# Designing a minibinder for a Planktothrix NYN domain protein

How does a small helical protein hold on to a surface that mixes oily side chains with hydroxyl groups and charges? Covering nonpolar atoms is favorable, but burying polar ones costs them their water, and every side chain has to fit. That is the problem posed by this site, formed from helices, strands and loops of an NYN domain-containing protein from Planktothrix.

Target sequence: MKTPTAVYWDVQNGKTSSSKIKHFYQGLIQTSDLLISNAYAYWKQEKKSFEQTLTDIKIDMINVLPGNNAADHRIIEDCNKHILSDQSKSIKTVVLTTGDGGFLPLVQKLKDSKVLVILIWMNNVAEELKNAVDYAYHIDEIDSLIPSFKLNQATPEKLDSPAMIPYTEN

Starting binder, 86 residues: SIDEYLQARLQHLVLFFGANPKEAKKELADIIRELIKELKGISPKLAKEAEKTLKELEKGPATVEVLMRAHAKGMKIIEKANKLQQ

Predicted complex (target, then binder):
């Protein structure tokens, strides 16, 4: 039961180490069906090793001109197309990796459409943006224990077994 | 079916249990309360199972182990409820 999810990463506004990105992505795929995973940058100016890391974890690299406004405009355009059109109506969660308050109108549109908005910020973040999203976390707050955490204490009962125990007290 | 926005909230909350378990406990409890409201219109048995889960969560400490147990039970309850409505 993984939620259909789109990730829009404004690399020009928030960048971190390859290891932190891998960790974030590995955590996110535990809970998410990543239908869209886009990173927005002027890729000519990025290191090849960074690009290789994104390629290895299947993040689509979207080229934009330098400057935060170019990435902002393209993310808003892509998100409207993917999420708010009929073609993309299956997406139920949007992850924005930015700190830019210019995304407030987009966040409001998504929430009006009953789409969960998660903000993952890396450097700076506008307070008004943090307050508008459903969940706002720094990338270092992604729990590294999820891949290693055993569910024995909460082991899922088999769906086909009579786990529907009669309520003897009720 | 169970509200998809509520399902998404529950599904993704687990990513943050370690970083802020006290805040995660509050949010998880709120999600389960909303789930109980929906379940009353679907299955009284599942609603009672969710009420038990909420009680155990609220009585327990705000630790990752307690949060993960309640989360797994909540996810399983949702799966059962969605199958009843198919």

All structures and outcomes here are computed rather than measured, so real binding may differ. Each trial makes substitutions in the current lead, the best binder so far, and is compared with it.

## 1. R9H/E49L

In binder helix 1, R9 rests against target L116 and makes a backbone hydrogen bond to target Y135. Binder E49 has no lasting target contact. Can R9H/E49L be regarded as beneficial for engaging the target?

Prediction: No, it is detrimental. H9 touches target L116, D134 and Y135 and hydrogen bonds to the tyrosine, but the binder shifts and its E27 loses hold of that same Y135. This loss may outweigh the gains, though E49L could contribute.

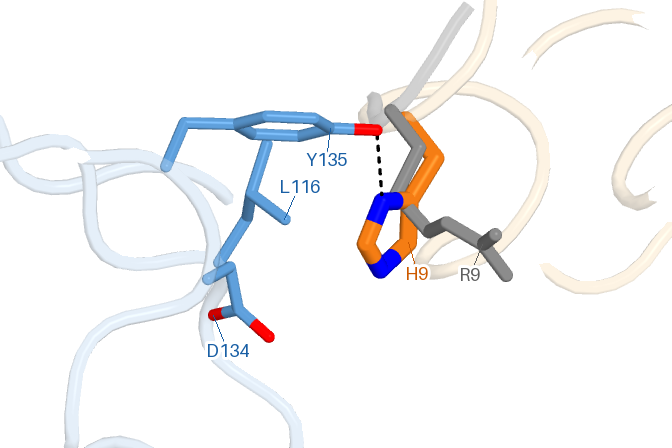
R9H, with the old side chain gray, the new one orange, and target L116, D134 and Y135 blue. Only one of the repeated predictions is pictured each time, with dashes for its possible hydrogen bonds; the text counts only contacts that most of the models share.

## 2. A8L/R9H

Binder A8, like R9, lies against target L116. We need a design at least as good as the current lead. Does A8L/R9H clear that bar?

Prediction: No, it falls far short. No reliable bound arrangement emerges. Since R9H did less harm alongside E49L, suspicion falls on leucine being too bulky for position 8.

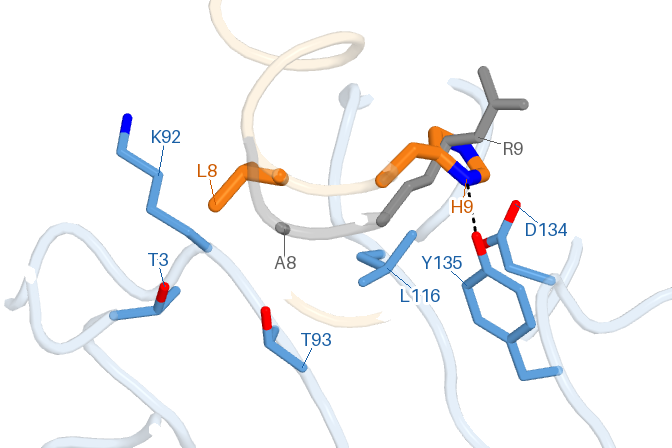
A8L/R9H near target T3, T93, L116 and Y135.

## 3. A8L/L13E

Binder A8 touches target L116, and binder L13 leans on target Y135. True or false: A8L/L13E is expected to bind less tightly than the current lead.

Prediction: True, far less tightly. Again the binder cannot be placed with confidence. Crowding at position 8 and a charge against the tyrosine ring are both plausible causes.

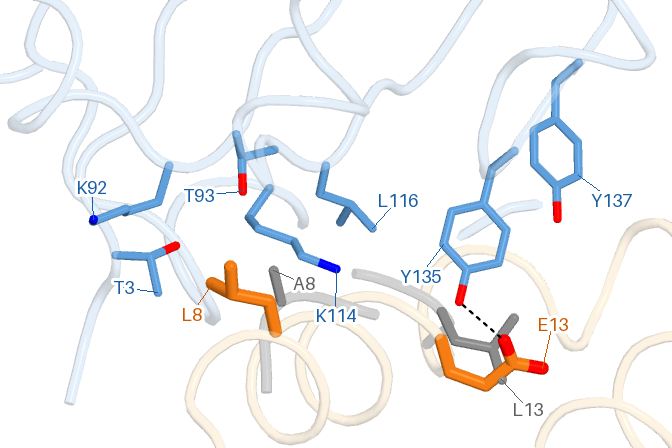
A8L/L13E near target T3, L116, Y135 and Y137.

## 4. L15A

Binder L15 nestles against G27, L28 and T31 on a target helix. Is modelled binding tighter or looser after L15A?

Prediction: Much looser. No convincing complex forms. Alanine's methyl group probably cannot cover the surface that leucine shields from water.

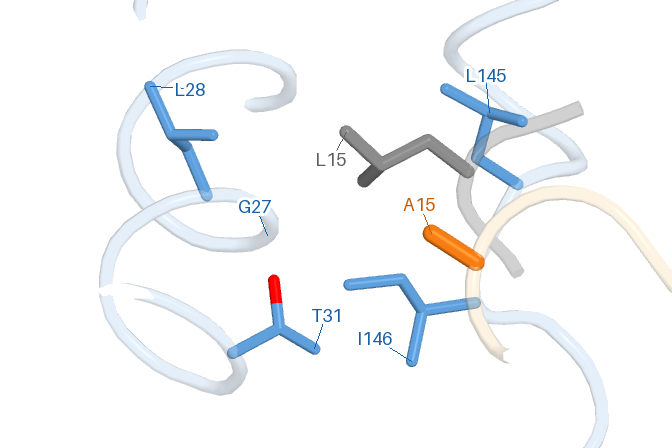
L15A beside target G27, L28 and T31.

## 5. R9K

The starting design still leads, its R9 touching target L116 and making a backbone hydrogen bond to target Y135. Is R9K expected to bind worse?

Prediction: No, better. K9 lies against both target L116 and Y135. The binder shifts, bringing its Q11 against target K2 and T3, while its H12 leaves target T93 and L116 for Y135. Lysine keeps the charge with a slimmer tip, which may permit this reseating. R9K is carried forward.

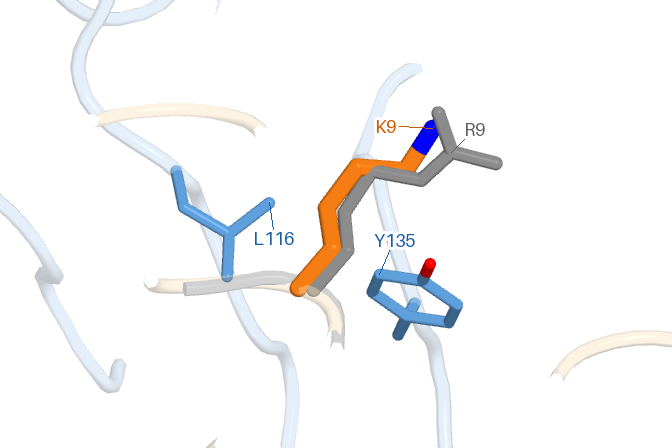
R9K beside target L116 and Y135.

## 6. E65M

In binder helix 4, E65 only grazes target Q153. Would you say E65M pushes predicted affinity up or down?

Prediction: Down. M65 finds no lasting partner, and the binder moves. Its K9 and H12 gain contacts, but its Q11 loses packing with target K2 and hydrogen bonding with target T3. That trade may be unfavorable, though why this substitution causes it is unclear.

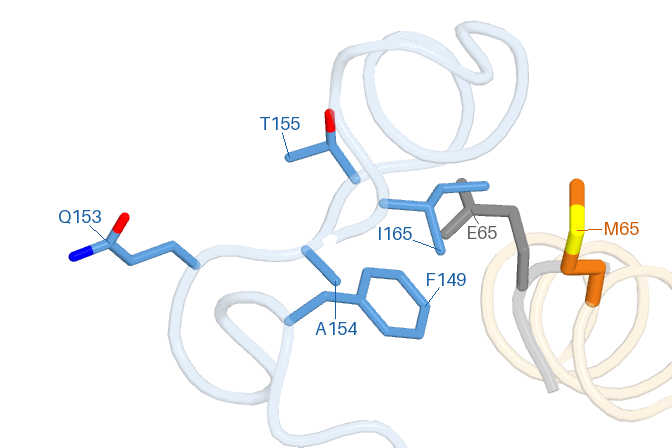
E65M near target F149, Q153 and A154.

## 7. E27R/Q85A

In binder helix 2, E27 touches and hydrogen bonds to target Y135. Binder Q85 makes no persistent contact. Does E27R/Q85A benefit engagement of the target?

Prediction: No, it is inconsequential. In a shifted complex, R27 still touches target Y135 but hydrogen bonds to the backbone of target D134. One polar link seemingly replaces another, and the current lead stays.

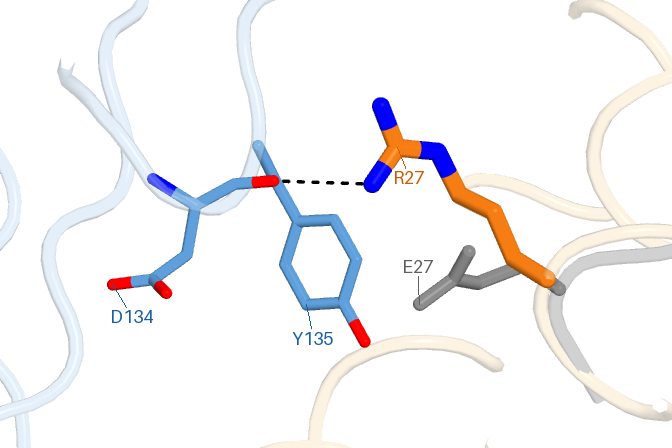
E27R beside target D134 and Y135.

## 8. V14Q/H71M

Binder V14 sits against target T31, while H71, in binder helix 4, has no regular partner on the target. Does V14Q/H71M at least match the current lead?

Prediction: No, it falls well short. Q14 still meets target T31 and M71 remains unengaged, but the binder shifts, losing packing with target K2, K92 and Y135. A longer, polar side chain may suit position 14 poorly, or H71M may disturb the binder's own fold.

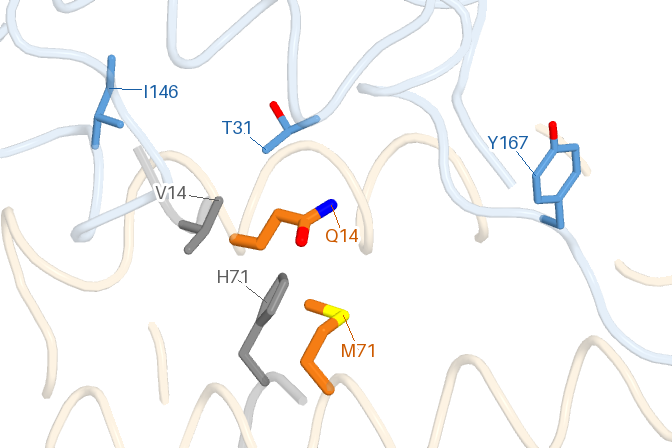
V14Q/H71M with target T31, I146 and Y167.

## 9. H12M/K80E

Binder H12 now touches target I118, Y135 and Y137, hydrogen bonding to the last. Binder K80 has no stable contact. True or false: H12M/K80E is computed to bind less tightly than the current lead.

Prediction: False; it binds more tightly. The binder resettles with M12 among target T3, T31, S32, T93, L116 and I118. Flexible, nonpolar methionine plausibly fits between the target's helix and strands better than a rigid, polar ring, although its effect is not separated from that of K80E, which still contacts nothing steadily. Both are carried forward.

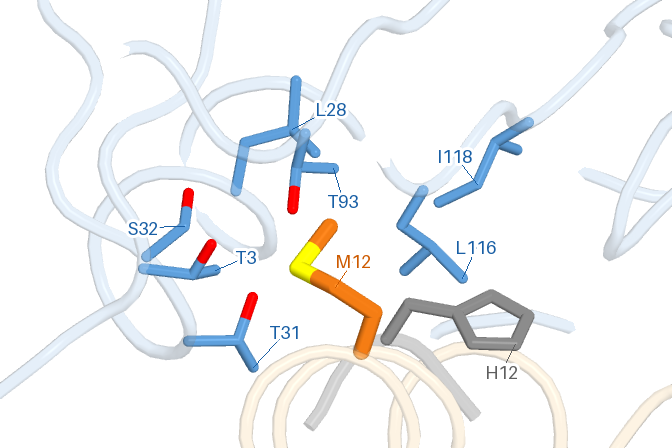
H12M among target T3, T31, S32, T93, L116 and I118.

## 10. E27R

Binder E27 retains its packing and hydrogen bond with target Y135. Is modelled binding tighter or looser after E27R alone?

Prediction: Neither, really. R27 again touches target Y135 and bonds to the backbone of target D134. Opposite charges perform alike, suggesting that the sign matters little here. The current lead keeps E27.

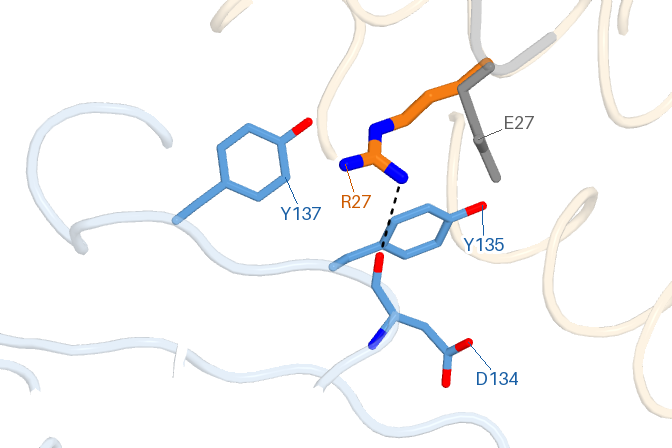
E27R near target D134, Y135 and Y137.

## 11. L13F

Binder L13 rests on Y135, in a target strand. Should we expect L13F to bind worse?

Prediction: No, better. F13 keeps the same partner, although binder K9 loses its backbone hydrogen bond to that tyrosine. An aromatic ring probably offers target Y135 a broader, flatter face than leucine does. L13F is carried forward.

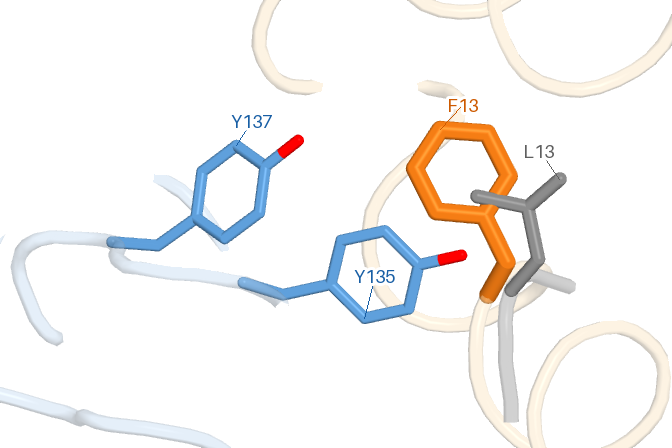
L13F beside target Y135 and Y137.

## 12. L15K

In the current lead, L15 covers target G27 and T31. Does L15K, in your view, move predicted affinity up or down?

Prediction: Down, sharply. K15 leaves the target helix and merely brushes target Y137. The binder shifts, separating its A8 from target T3 and its M12 from target T31. The cost of burying a charge in leucine's place is a likely cause.

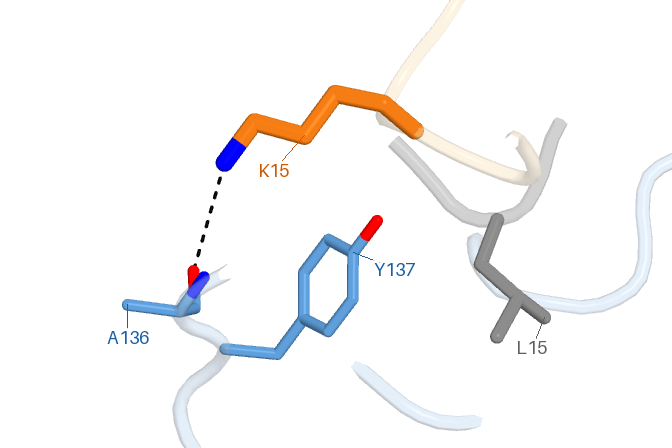
L15K near target A136 and Y137, with the old binder laid onto the new pose.

## 13. F16L/Q86K

Binder F16 spreads across target I118, I120, Y135, Y137 and I142, while the binder's terminal Q86 has no lasting contact. Can F16L/Q86K be counted as beneficial?

Prediction: No, it is strongly detrimental. L16 keeps the tyrosines but loses the isoleucines, and K86 stays unengaged. In the shifted complex, binder M12 also loses target T3 and T31. Leucine probably underfills this hydrophobic patch, though Q86K is not tested separately.

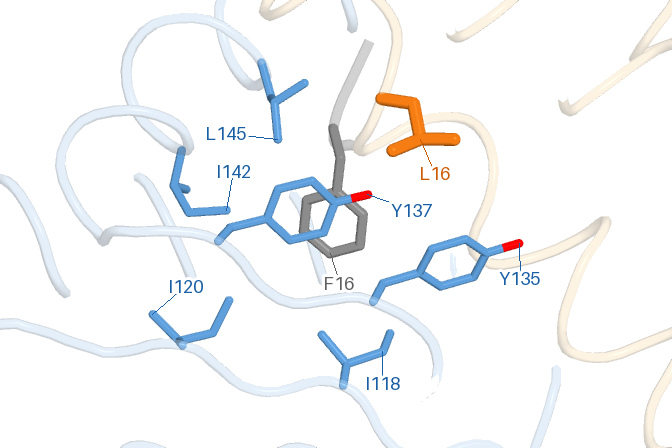
F16L among target I118, I120, Y135, Y137 and I142.

## 14. L15F

Return to binder L15, lying on target G27 and T31. Does L15F meet the standard set by the current lead?

Prediction: No, it misses by a wide margin. F15 reaches target F24, G27, L28, I146 and F149, yet binder A8 loses target T3 and binder M12 loses target T3 and T31. The larger ring may gain its contacts at its neighbors' expense, so being hydrophobic seems insufficient here.

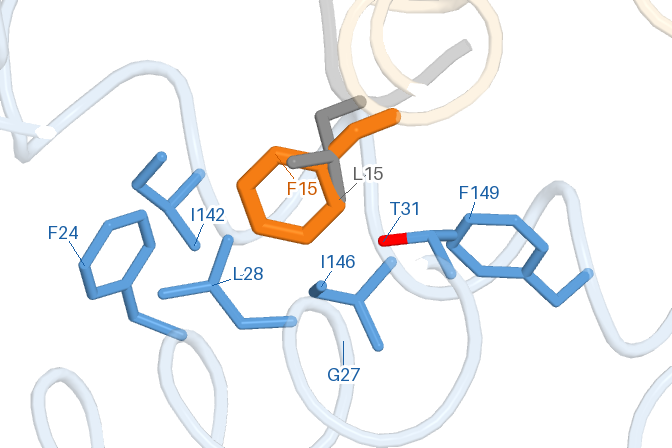
L15F among target F24, G27, L28, I146 and F149.

## 15. Y5I/G18A

Binder Y5 lies along target V115, L116 and D134, hydrogen bonding to the aspartate. Binder G18 skims target E141, S144 and L145. True or false: Y5I/G18A weakens predicted binding.

Prediction: True, and greatly. I5 touches target K114 and V115 but has no hydroxyl for target D134, while A18 just grazes target D143. Losing tyrosine's reach and hydrogen bond is a reasonable explanation, but G18A may share responsibility.

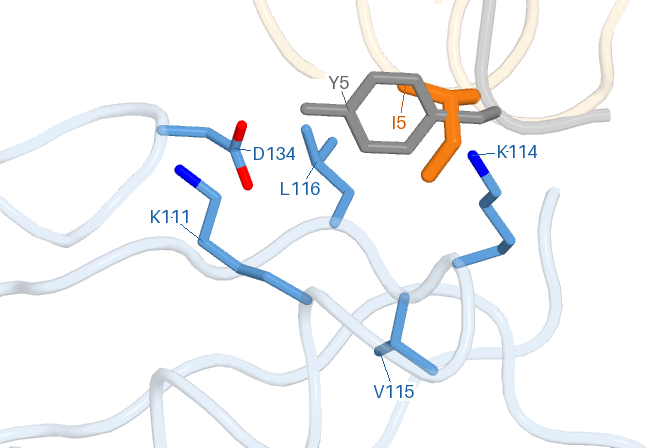
Y5I near target K114, V115, L116 and D134.

## 16. D3W/E4D

Binder D3 sits in a loop with no consistent target contact, and binder E4 forms a salt bridge with target K92. Is computed binding tighter or looser after D3W/E4D?

Prediction: Looser. W3 finds no partner, and D4 keeps the salt bridge while resting against target K92. Farther along, binder A19 loses target E141 and binder K9 gains target L116. These contacts do not clearly explain the decline.

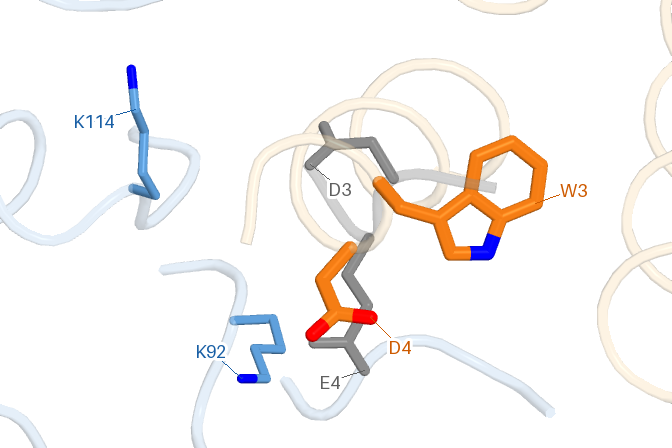
D3W/E4D near target K92 and K114.

## 17. A8S

Binder A8 tucks against target T3 and L116. Is A8S expected to bind worse?

Prediction: No, about equally. S8 keeps both partners and adds a hydrogen bond to target T3. Serine is apparently small enough to fit, but its new bond may only repay the cost of taking a hydroxyl out of water. The current lead keeps A8.

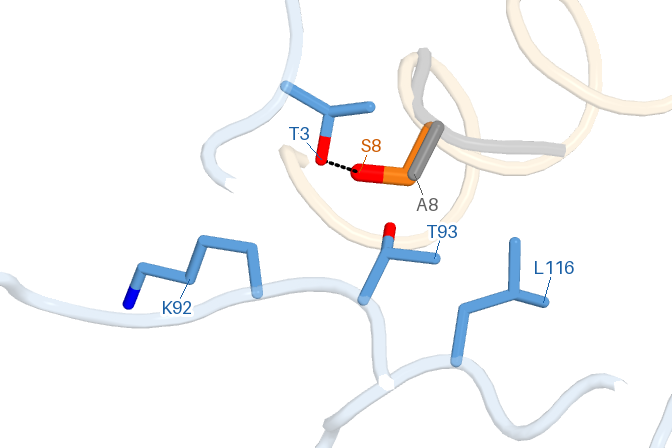
A8S near target T3, T93 and L116.

## 18. Y5K/F16W

Binder Y5 touches target V115, L116 and D134, and binder F16 occupies the target patch of I118, I120, Y135, Y137 and I142. Which way would you expect Y5K/F16W to push affinity?

Prediction: Down, a long way. No trustworthy complex emerges, so there are no new contacts to inspect. Lysine may fail to replace tyrosine's ring and hydroxyl, tryptophan may be too large, or both.

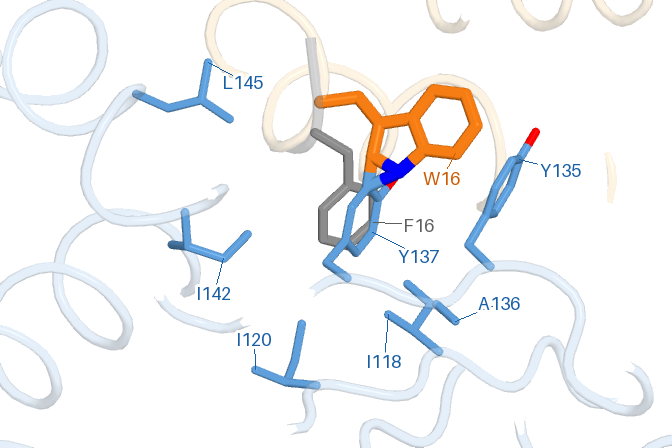
F16W near target I118, I120, Y135, Y137 and I142.

## What this target wants from a binder

The best design overall comes from trial 11. It carries R9K/H12M/L13F/K80E and is predicted to bind far better than the starting design, with a confidently modelled interface.

Final sequence: SIDEYLQAKLQMFVLFFGANPKEAKKELADIIRELIKELKGISPKLAKEAEKTLKELEKGPATVEVLMRAHAKGMKIIEEANKLQQ

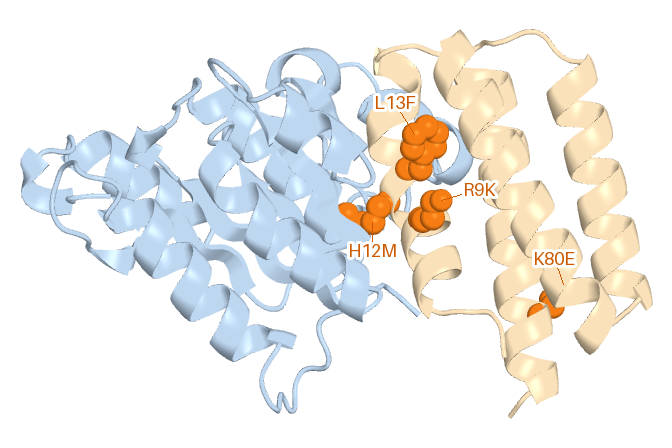
The final complex, with the target pale blue, the binder pale orange, and side chains that differ from the start as orange spheres.

The predictions favor an interface carried by binder helix 1, with a closely fitted hydrophobic center. They favor phenylalanine at 13 against target Y135 and leucine at 15 against target G27 and T31. They also favor methionine at 12, between the target's helix and strands, and phenylalanine at 16, reaching the target's isoleucines, though this evidence comes from paired substitutions.

Around that center, the favored binder has lysine at 9 and a small residue, alanine or serine, at 8. It retains Y5 bonded to target D134, E4 paired with target K92, Q11 bonded to the target's N-terminal backbone, and V14 against target T31. Beyond helix 1, binder position 27 accepts glutamate or arginine, and binder M68, never varied, touches target F149.

The predictions argue against shrinking, charging or enlarging binder L15 and, less certainly, against bulk at 8, an acid at 13, or replacing binder Y5 or F16. An added contact or hydrogen bond is no guarantee of improvement, so judge each substitution by how the whole helix sits afterward.